Designing a nanobody against a Pseudomonas tail fiber assembly protein

The target is a tail fiber assembly protein from Pseudomonas rustica, or possibly one domain of it. The site spans one face of a helix and the neighboring loops, including the chain's C-terminal stretch. All structures and binding outcomes here come from computer prediction, not from experiment.

Target sequence: APSVTPESQFQVRTELRAAALAAIAPLQYAVDLGIAEEAEAALLNEWKKYVVDLSRIDKKPGWPTEVIWPAIPA

Starting nanobody: QVQLQESGGGLVQAGGSLRLSCAASGNIFLALAMGWYRQAPGKEREFVASIDINGVTNYADSVKGRFTISRDNAKNTVYLQMNSLKPEDTAVYYCAVSRTQSLTEESDVDYWGQGTQVTVSS

Co-folded model of the target and the binder:
Amino acid sequence: APSVTPESQFQVRTELRAAALAAIAPLQYAVDLGIAEEAEAALLNEWKKYVVDLSRIDKKPGWPTEVIWPAIPA
Amino acid sequence: QVQLQESGGGLVQAGGSLRLSCAASGNIFLALAMGWYRQAPGKEREFVASIDINGVTNYADSVKGRFTISRDNAKNTVYLQMNSLKPEDTAVYYCAVSRTQSLTEESDVDYWGQGTQVTVSS
Repeated sequence: APSVTPESQFQVRTELRAAALAAIAPLQYAVDLGIAEEAEAALLNEWKKYVVDLSRIDKKPGWPTEVIWPAIPA
Repeated sequence: QVQLQESGGGLVQAGGSLRLSCAASGNIFLALAMGWYRQAPGKEREFVASIDINGVTNYADSVKGRFTISRDNAKNTVYLQMNSLKPEDTAVYYCAVSRTQSLTEESDVDYWGQGTQVTVSS
């Protein structure tokens, strides 16, 4: 089994961030255009917080072998 | 939103092997844990195996050493290799996905597949 390394965990972060940015884009456009529903604006904020949490993941206790990834927003 | 497509079930003789696959689609997120539950007629659904985004696996005692779970993050797909199958493995197998790293309790499961029948004849 592959070992958990800083590089493998950065690859996981990259995959999670890519999915997050894809989710953010249409929500951000809805907010920018003034057509977002309240739930869409709230979800956008959850996704933005999620991306910030990802950017700091290598500063948290447990890095890199015992990472607790933030829950995916929904 | 998230759709789970299972495949690979079927009828097999005792001692045989099957490989189950489950692809998650909907492309908005990558599942932090993926796995399998099963339900035999007249029984409650039970945990079989899980694998999280870091590759950490868990197995029910009844399948340890015979079943192997793996995942392909690029395809958002989980696999269950089932070897040395026994008649008591007969069940509907359900793909399960979690937005957290935990999947060993039904309450952890965020999305379920439709199920695929596995039948092991003696």

Numbering runs sequentially along each chain rather than following an antibody scheme. Mutations are always in the nanobody, and each trial builds on, and is compared with, the best design so far.

What do L30E and R99A do together? Leu30 in CDR1 rests against target Glu15 and Leu16. Arg99 in CDR3 hydrogen-bonds to the backbone of target Ile72 and lies against that residue and Ala74. Result: predicted affinity decreases sharply, and no reliable binding pose emerges. Glutamate may be repelled by target Glu15, while alanine lacks arginine's reach.

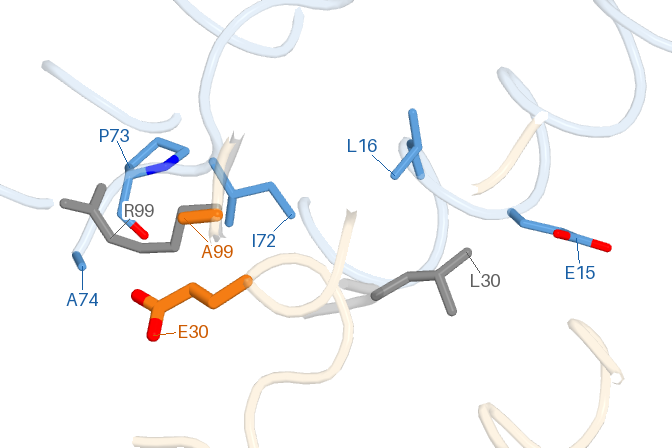
R99A and L30E overlaid on the earlier pose near target Glu15, Leu16, Ile72 and Ala74, with old side chains gray, new ones orange and target residues blue. Dashes in these pictures mark polar contacts in a single prediction; only those that persist from model to model count as bonds in the text.

What about V56R and S102W? Neither Val56 in CDR2 nor Ser102 in CDR3 touches the target consistently. Result: the pair is predicted to improve binding and is carried forward. Arg56 hydrogen-bonds to the backbone of target Thr65, Trp102 covers target Ile68, and nanobody Gln101 gains a bond to the backbone of target Val67. The larger side chains probably extend the interface.

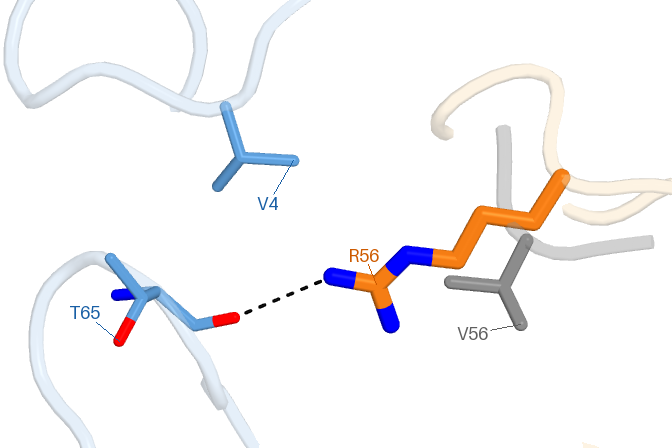
V56R with target Val4 and Thr65.

How do R56I and Q101I fare? Arg56 bonds to target Thr65, while Gln101 bonds to the backbone of target Val67 and Trp69 and leans on the latter. Result: this variant is expected to be a much weaker binder, with no dependable pose. Isoleucine's side chain cannot hydrogen-bond, a plausible cost at either position.

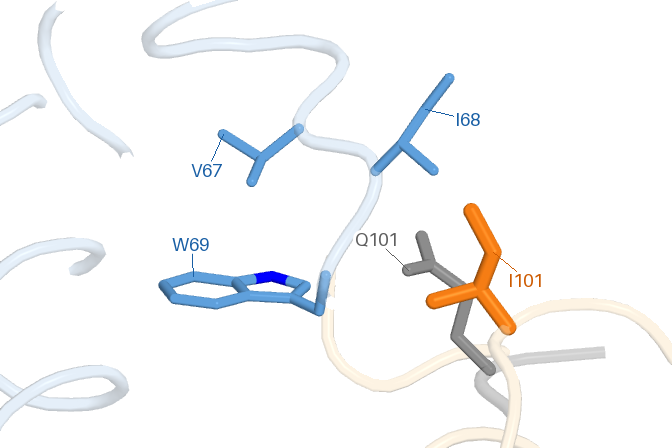
Q101I with target Val67, Ile68 and Trp69.

What happens with I28L and L30T? In CDR1, Ile28 touches target Ile72, and Leu30 meets target Glu15 and Leu16. Result: predicted affinity is essentially unchanged, and neither mutation is kept. Leu28 grazes target Ala19 and Ala22, and Thr30 holds on to target Leu16. Nanobody Phe29 picks up target Ile72, perhaps offsetting losses such as the bond between framework Asn73 and target Glu15.

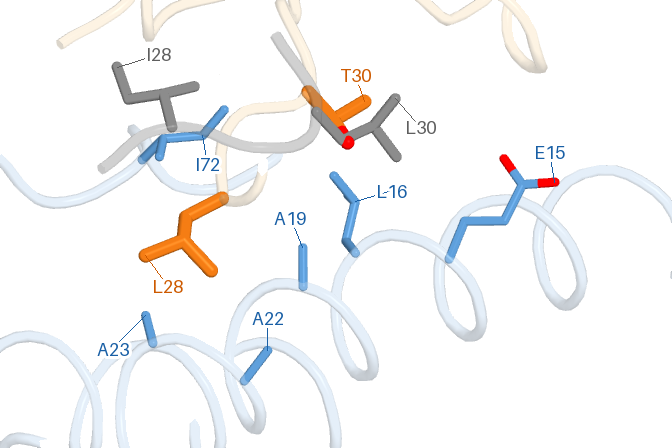
L30T and I28L with target Glu15, Leu16, Ala19, Ala22 and Ile72.

What do F29Y and R56Y change? Phe29 sits on target Ala19, and Arg56 bonds to target Thr65. Result: predicted affinity increases, making this the best design so far. Tyr29 spreads over target Ala19, Ala22, Ala23 and Trp47, while Tyr56 trades the hydrogen bond for contact with target Pro2 and Val4. Flat rings likely suit these small nonpolar residues, though the credit cannot be divided.

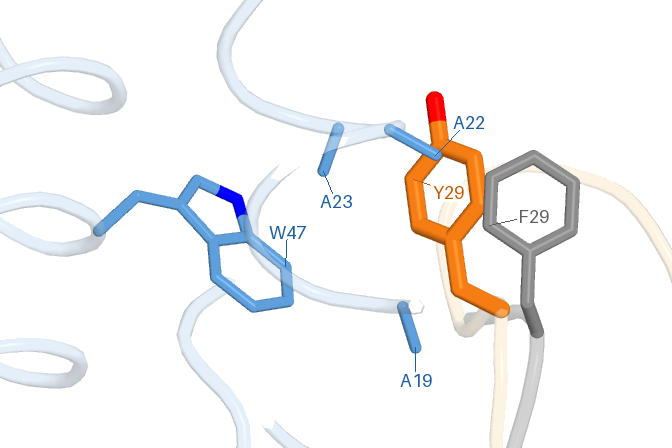
F29Y with target Ala19, Ala22, Ala23 and Trp47.

How does the interface respond to L32R and G55R? Leu32 nestles among target Leu16, Trp69 and Ile72, and Gly55 just brushes target Pro2. Result: the mutations are predicted to impair binding. Arg32 bonds to target Tyr50 and the backbone of target Pro70 but leaves Trp69, and Arg55 meets target Pro2. Nanobody Tyr29, Leu30 and Tyr56 all lose some contact. Placing a charge in a greasy pocket may cost more than the new bonds return.

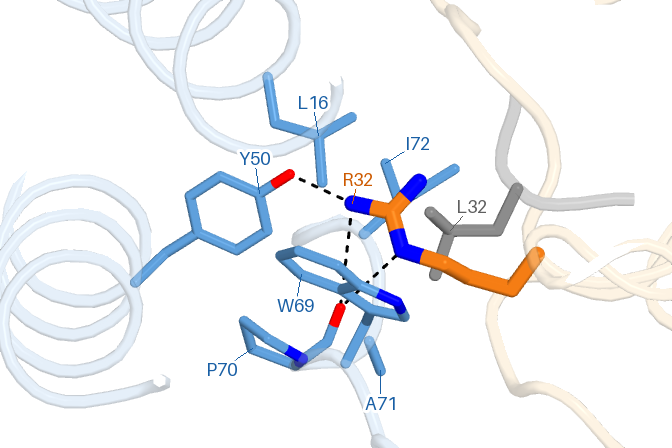
L32R with target Leu16, Tyr50, Trp69, Pro70 and Ile72.

What does D52N do alone? Asp52 in CDR2 has no lasting contact with the target. Result: the variant is expected to be a stronger binder, and Asn52 stays. It makes no lasting contact either, so the contacts do not explain the gain. Removing a negative charge near the interface might help.

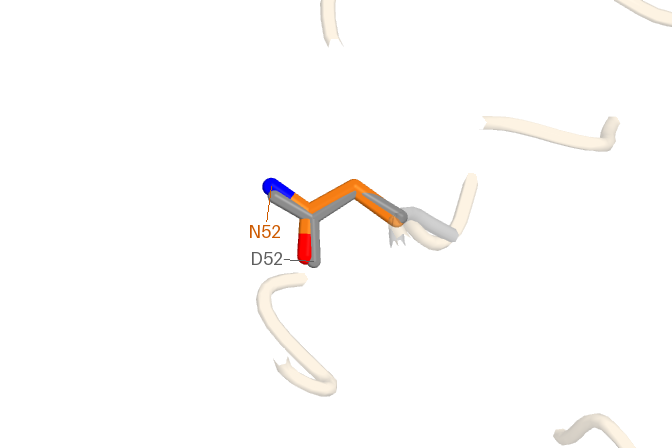
D52N, with no target residue close enough to draw.

What follows from Y56I and Q101M? Tyr56 covers target Pro2 and Val4, and Gln101 bonds to the backbone of target Val67 and Trp69. Result: predicted affinity decreases steeply. The nanobody shifts, leaving Ile56 without a steady partner and putting Met101 on target Ala22 and Ala23, which nanobody Tyr29 vacates. Losing the glutamine's bonds may free the nanobody to slide.

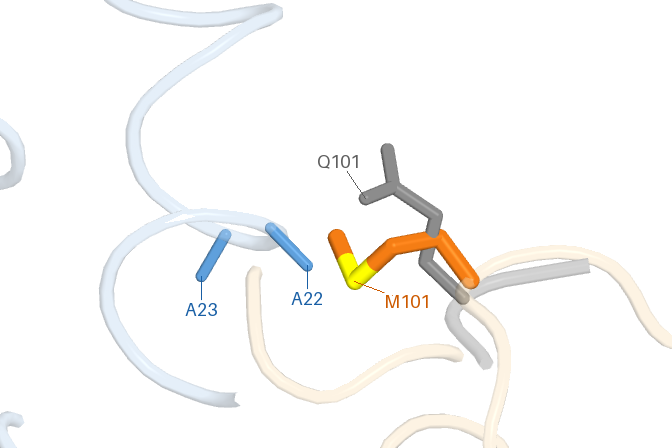
Q101M with target Ala22 and Ala23, the old binder overlaid on the new pose.

How about L32I with Q101L? Leu32 contacts target Leu16, Trp69 and Ile72, and Gln101 bonds to the backbone of the target's C-terminal loop. Result: binding is predicted to be severely impaired, and the pose is uncertain. Leucine cannot replace the glutamine's bonds, and isoleucine's earlier branch point may fit the pocket poorly.

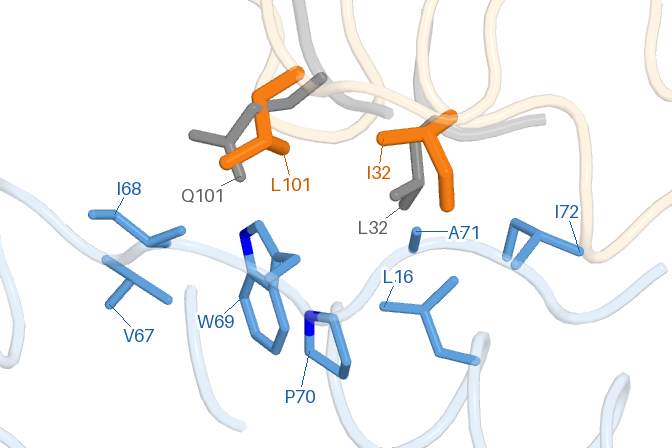
L32I and Q101L overlaid on the earlier pose near target Leu16, Val67, Trp69 and Ile72.

What is the effect of N54W? Asn54 in CDR2 hydrogen-bonds to target Gln9 and Trp69. Result: this mutation alone gives a far weaker predicted binder with no trustworthy pose. Tryptophan is probably too bulky to reproduce the small amide's bonds.

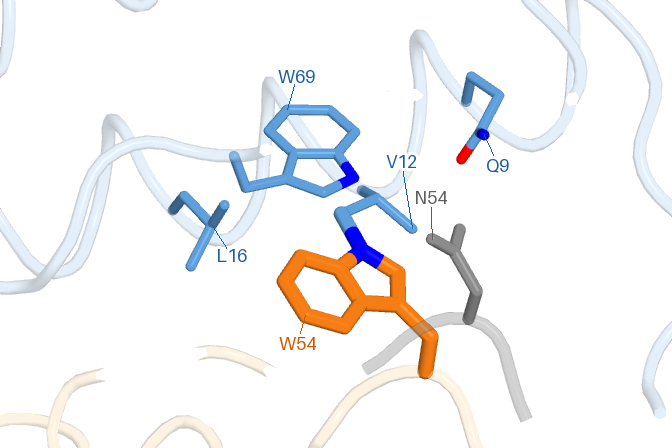
N54W with target Gln9, Val12, Leu16 and Trp69.

Where do Y56N and R99K lead? Tyr56 lies on target Pro2 and Val4, while Arg99 bonds to target Ile72 through both backbone and side chain. Result: predicted affinity decreases greatly. Asn56 has no steady contact. Lys99 keeps the packing and the backbone pairing, but its side chain bonds to the backbone of target Ala74 instead. Either the lost ring or the redirected bond could be responsible.

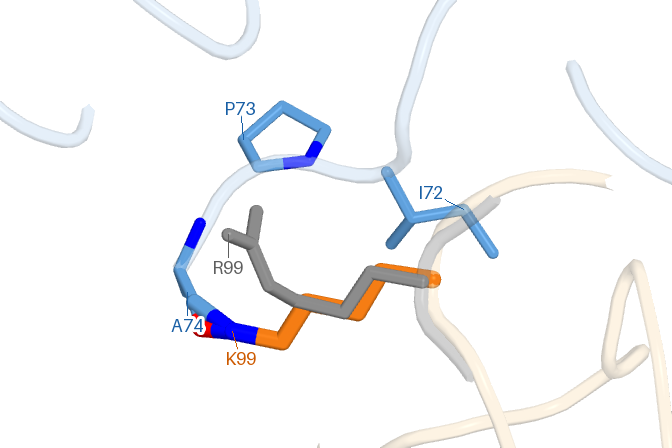
R99K with target Ile72, Pro73 and Ala74.

What does Q101W do by itself? Gln101 bonds to the backbone of target Val67 and Trp69. Result: it is predicted to impair binding badly, leaving no convincing pose. This isolates position 101 and suggests that a large ring cannot stand in for an amide that both donates and accepts hydrogen bonds.

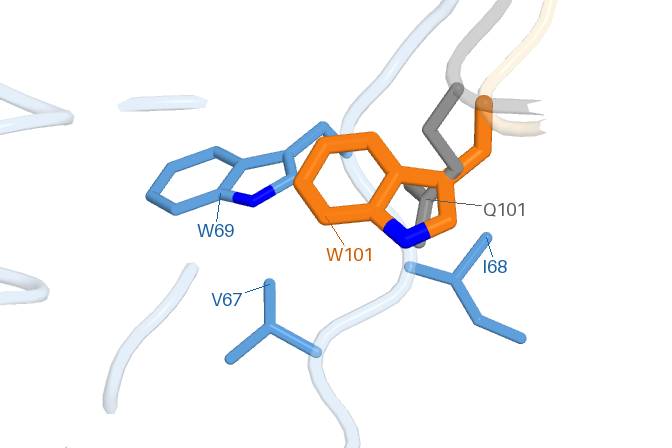
Q101W overlaid on the earlier pose near target Val67, Ile68 and Trp69.

How do L32W and R99A behave together? Leu32 sits among target Leu16, Trp69 and Ile72, and Arg99 runs along target Ile72 and Ala74. Result: a much weaker binder is expected, and no pose is well supported. Tryptophan may overfill the pocket, while alanine gives up the arginine side chain's contacts.

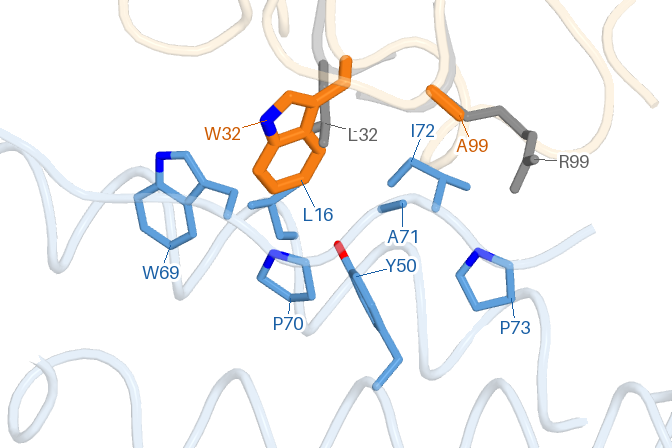
L32W and R99A overlaid on the earlier pose near target Leu16, Trp69, Ile72 and Pro73.

What comes of I53G and R99I? Ile53 in CDR2 presses against target Val12 and Trp69, and Arg99 bonds to target Ile72. Result: there is a large decrease in predicted affinity, without a reliable pose. Glycine likely leaves a gap, and isoleucine has no polar tip to offer the target's backbone.

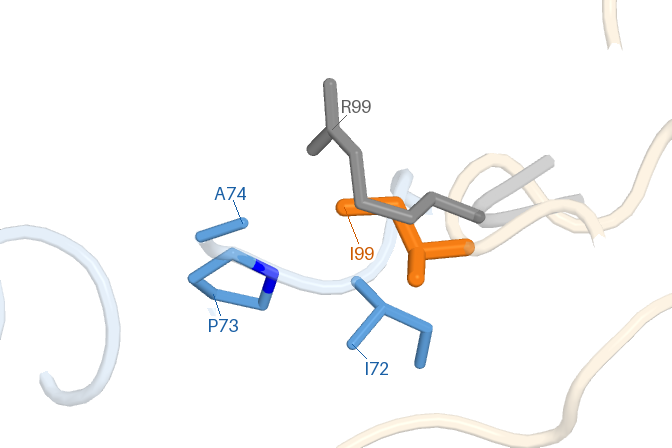
R99I overlaid on the earlier pose near target Ile72, Pro73 and Ala74.

What about Y29F and L32M? Tyr29 covers target Ala19, Ala22 and Ala23, and Leu32 meets target Leu16, Trp69 and Ile72. Result: the pair is predicted to impair binding substantially. Both new residues keep the same partners, though nanobody Ile53 loses target Trp69. The contacts hardly account for so large a drop.

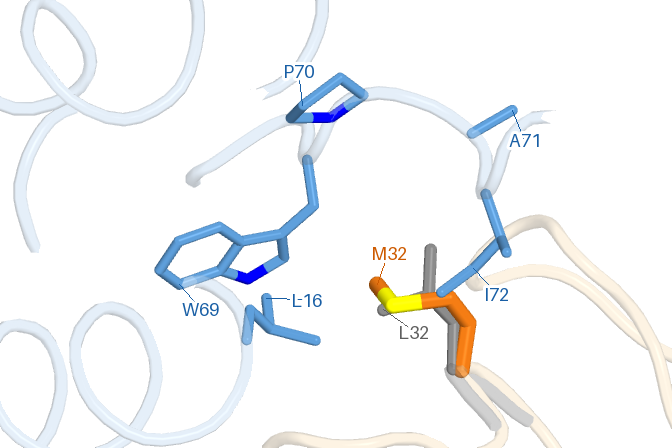
L32M with target Leu16, Trp69 and Ile72.

What happens with Y56M and R99M? Tyr56 rests on target Pro2 and Val4, and Arg99 on target Ile72 and Ala74. Result: this design is expected to bind far more weakly, and its pose is unresolved. Methionine has length, but lacks tyrosine's flat face and arginine's hydrogen-bond donors, and either may matter.

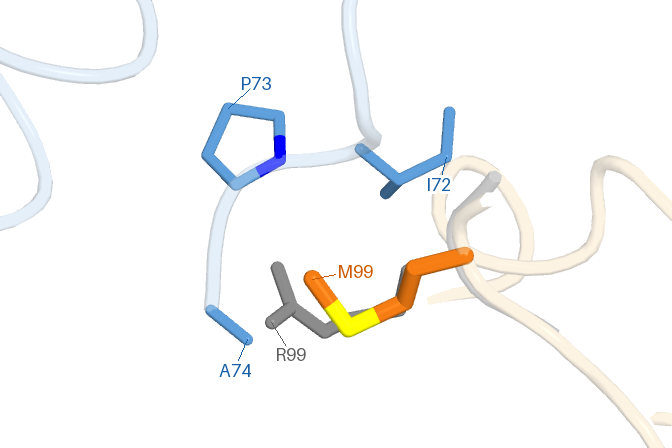
R99M overlaid on the earlier pose near target Ile72, Pro73 and Ala74.

How do L30N and N54W fare? Leu30 touches target Glu15 and Leu16, and Asn54 bonds to target Gln9 and Trp69. Result: predicted affinity decreases heavily, with no credible pose. N54W did as much alone, so little can be inferred about Asn30.

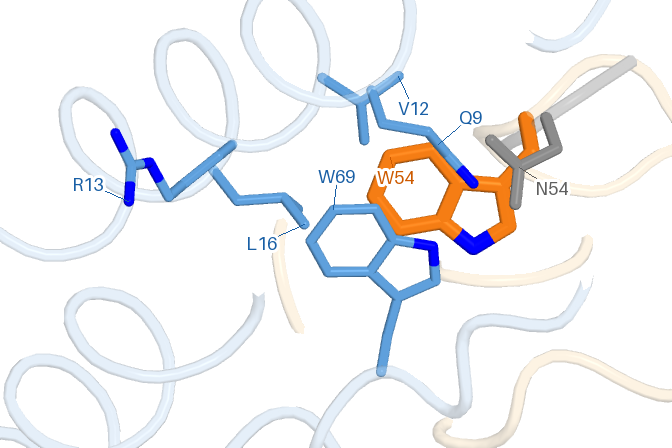
N54W overlaid on the earlier pose near target Gln9, Val12, Leu16 and Trp69.

The best design overall is the one reached with D52N. It carries F29Y, D52N, V56Y and S102W relative to the start, has a confidently modelled interface, and is expected to be a much stronger binder.

Final nanobody: QVQLQESGGGLVQAGGSLRLSCAASGNIYLALAMGWYRQAPGKEREFVASININGYTNYADSVKGRFTISRDNAKNTVYLQMNSLKPEDTAVYYCAVSRTQWLTEESDVDYWGQGTQVTVSS

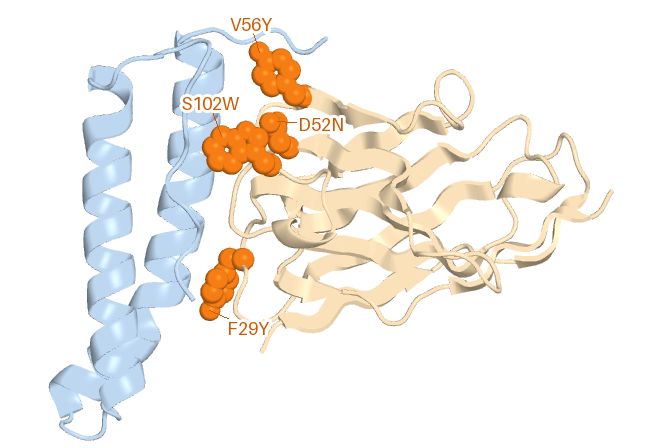
The final complex, with the target pale blue, the nanobody pale orange and side chains that differ from the start shown as orange spheres.

For this target, the predictions favor a nonpolar center held by well-placed hydrogen bonds. Nanobody Leu32 and Ile53 cover the patch around target Val12, Leu16, Trp69 and Ile72, with Leu30 alongside, where threonine also seems tolerable. Asn54 bonds to target Gln9 and Trp69, while Gln101 and Arg99 grip the backbone of the target's C-terminal loop. Around the rim, the favored design uses aromatics: Tyr29 on the target's helical alanines, Tyr56 on target Pro2 and Val4, and Trp102 on target Ile68. At position 52, neutral asparagine is preferred to aspartate.

The predictions most directly discourage tryptophan at 54 or 101. They also argue against nonpolar replacements for Gln101 and against changing Leu32, Arg99 or Tyr56, even to similar residues, although that evidence comes from paired mutations.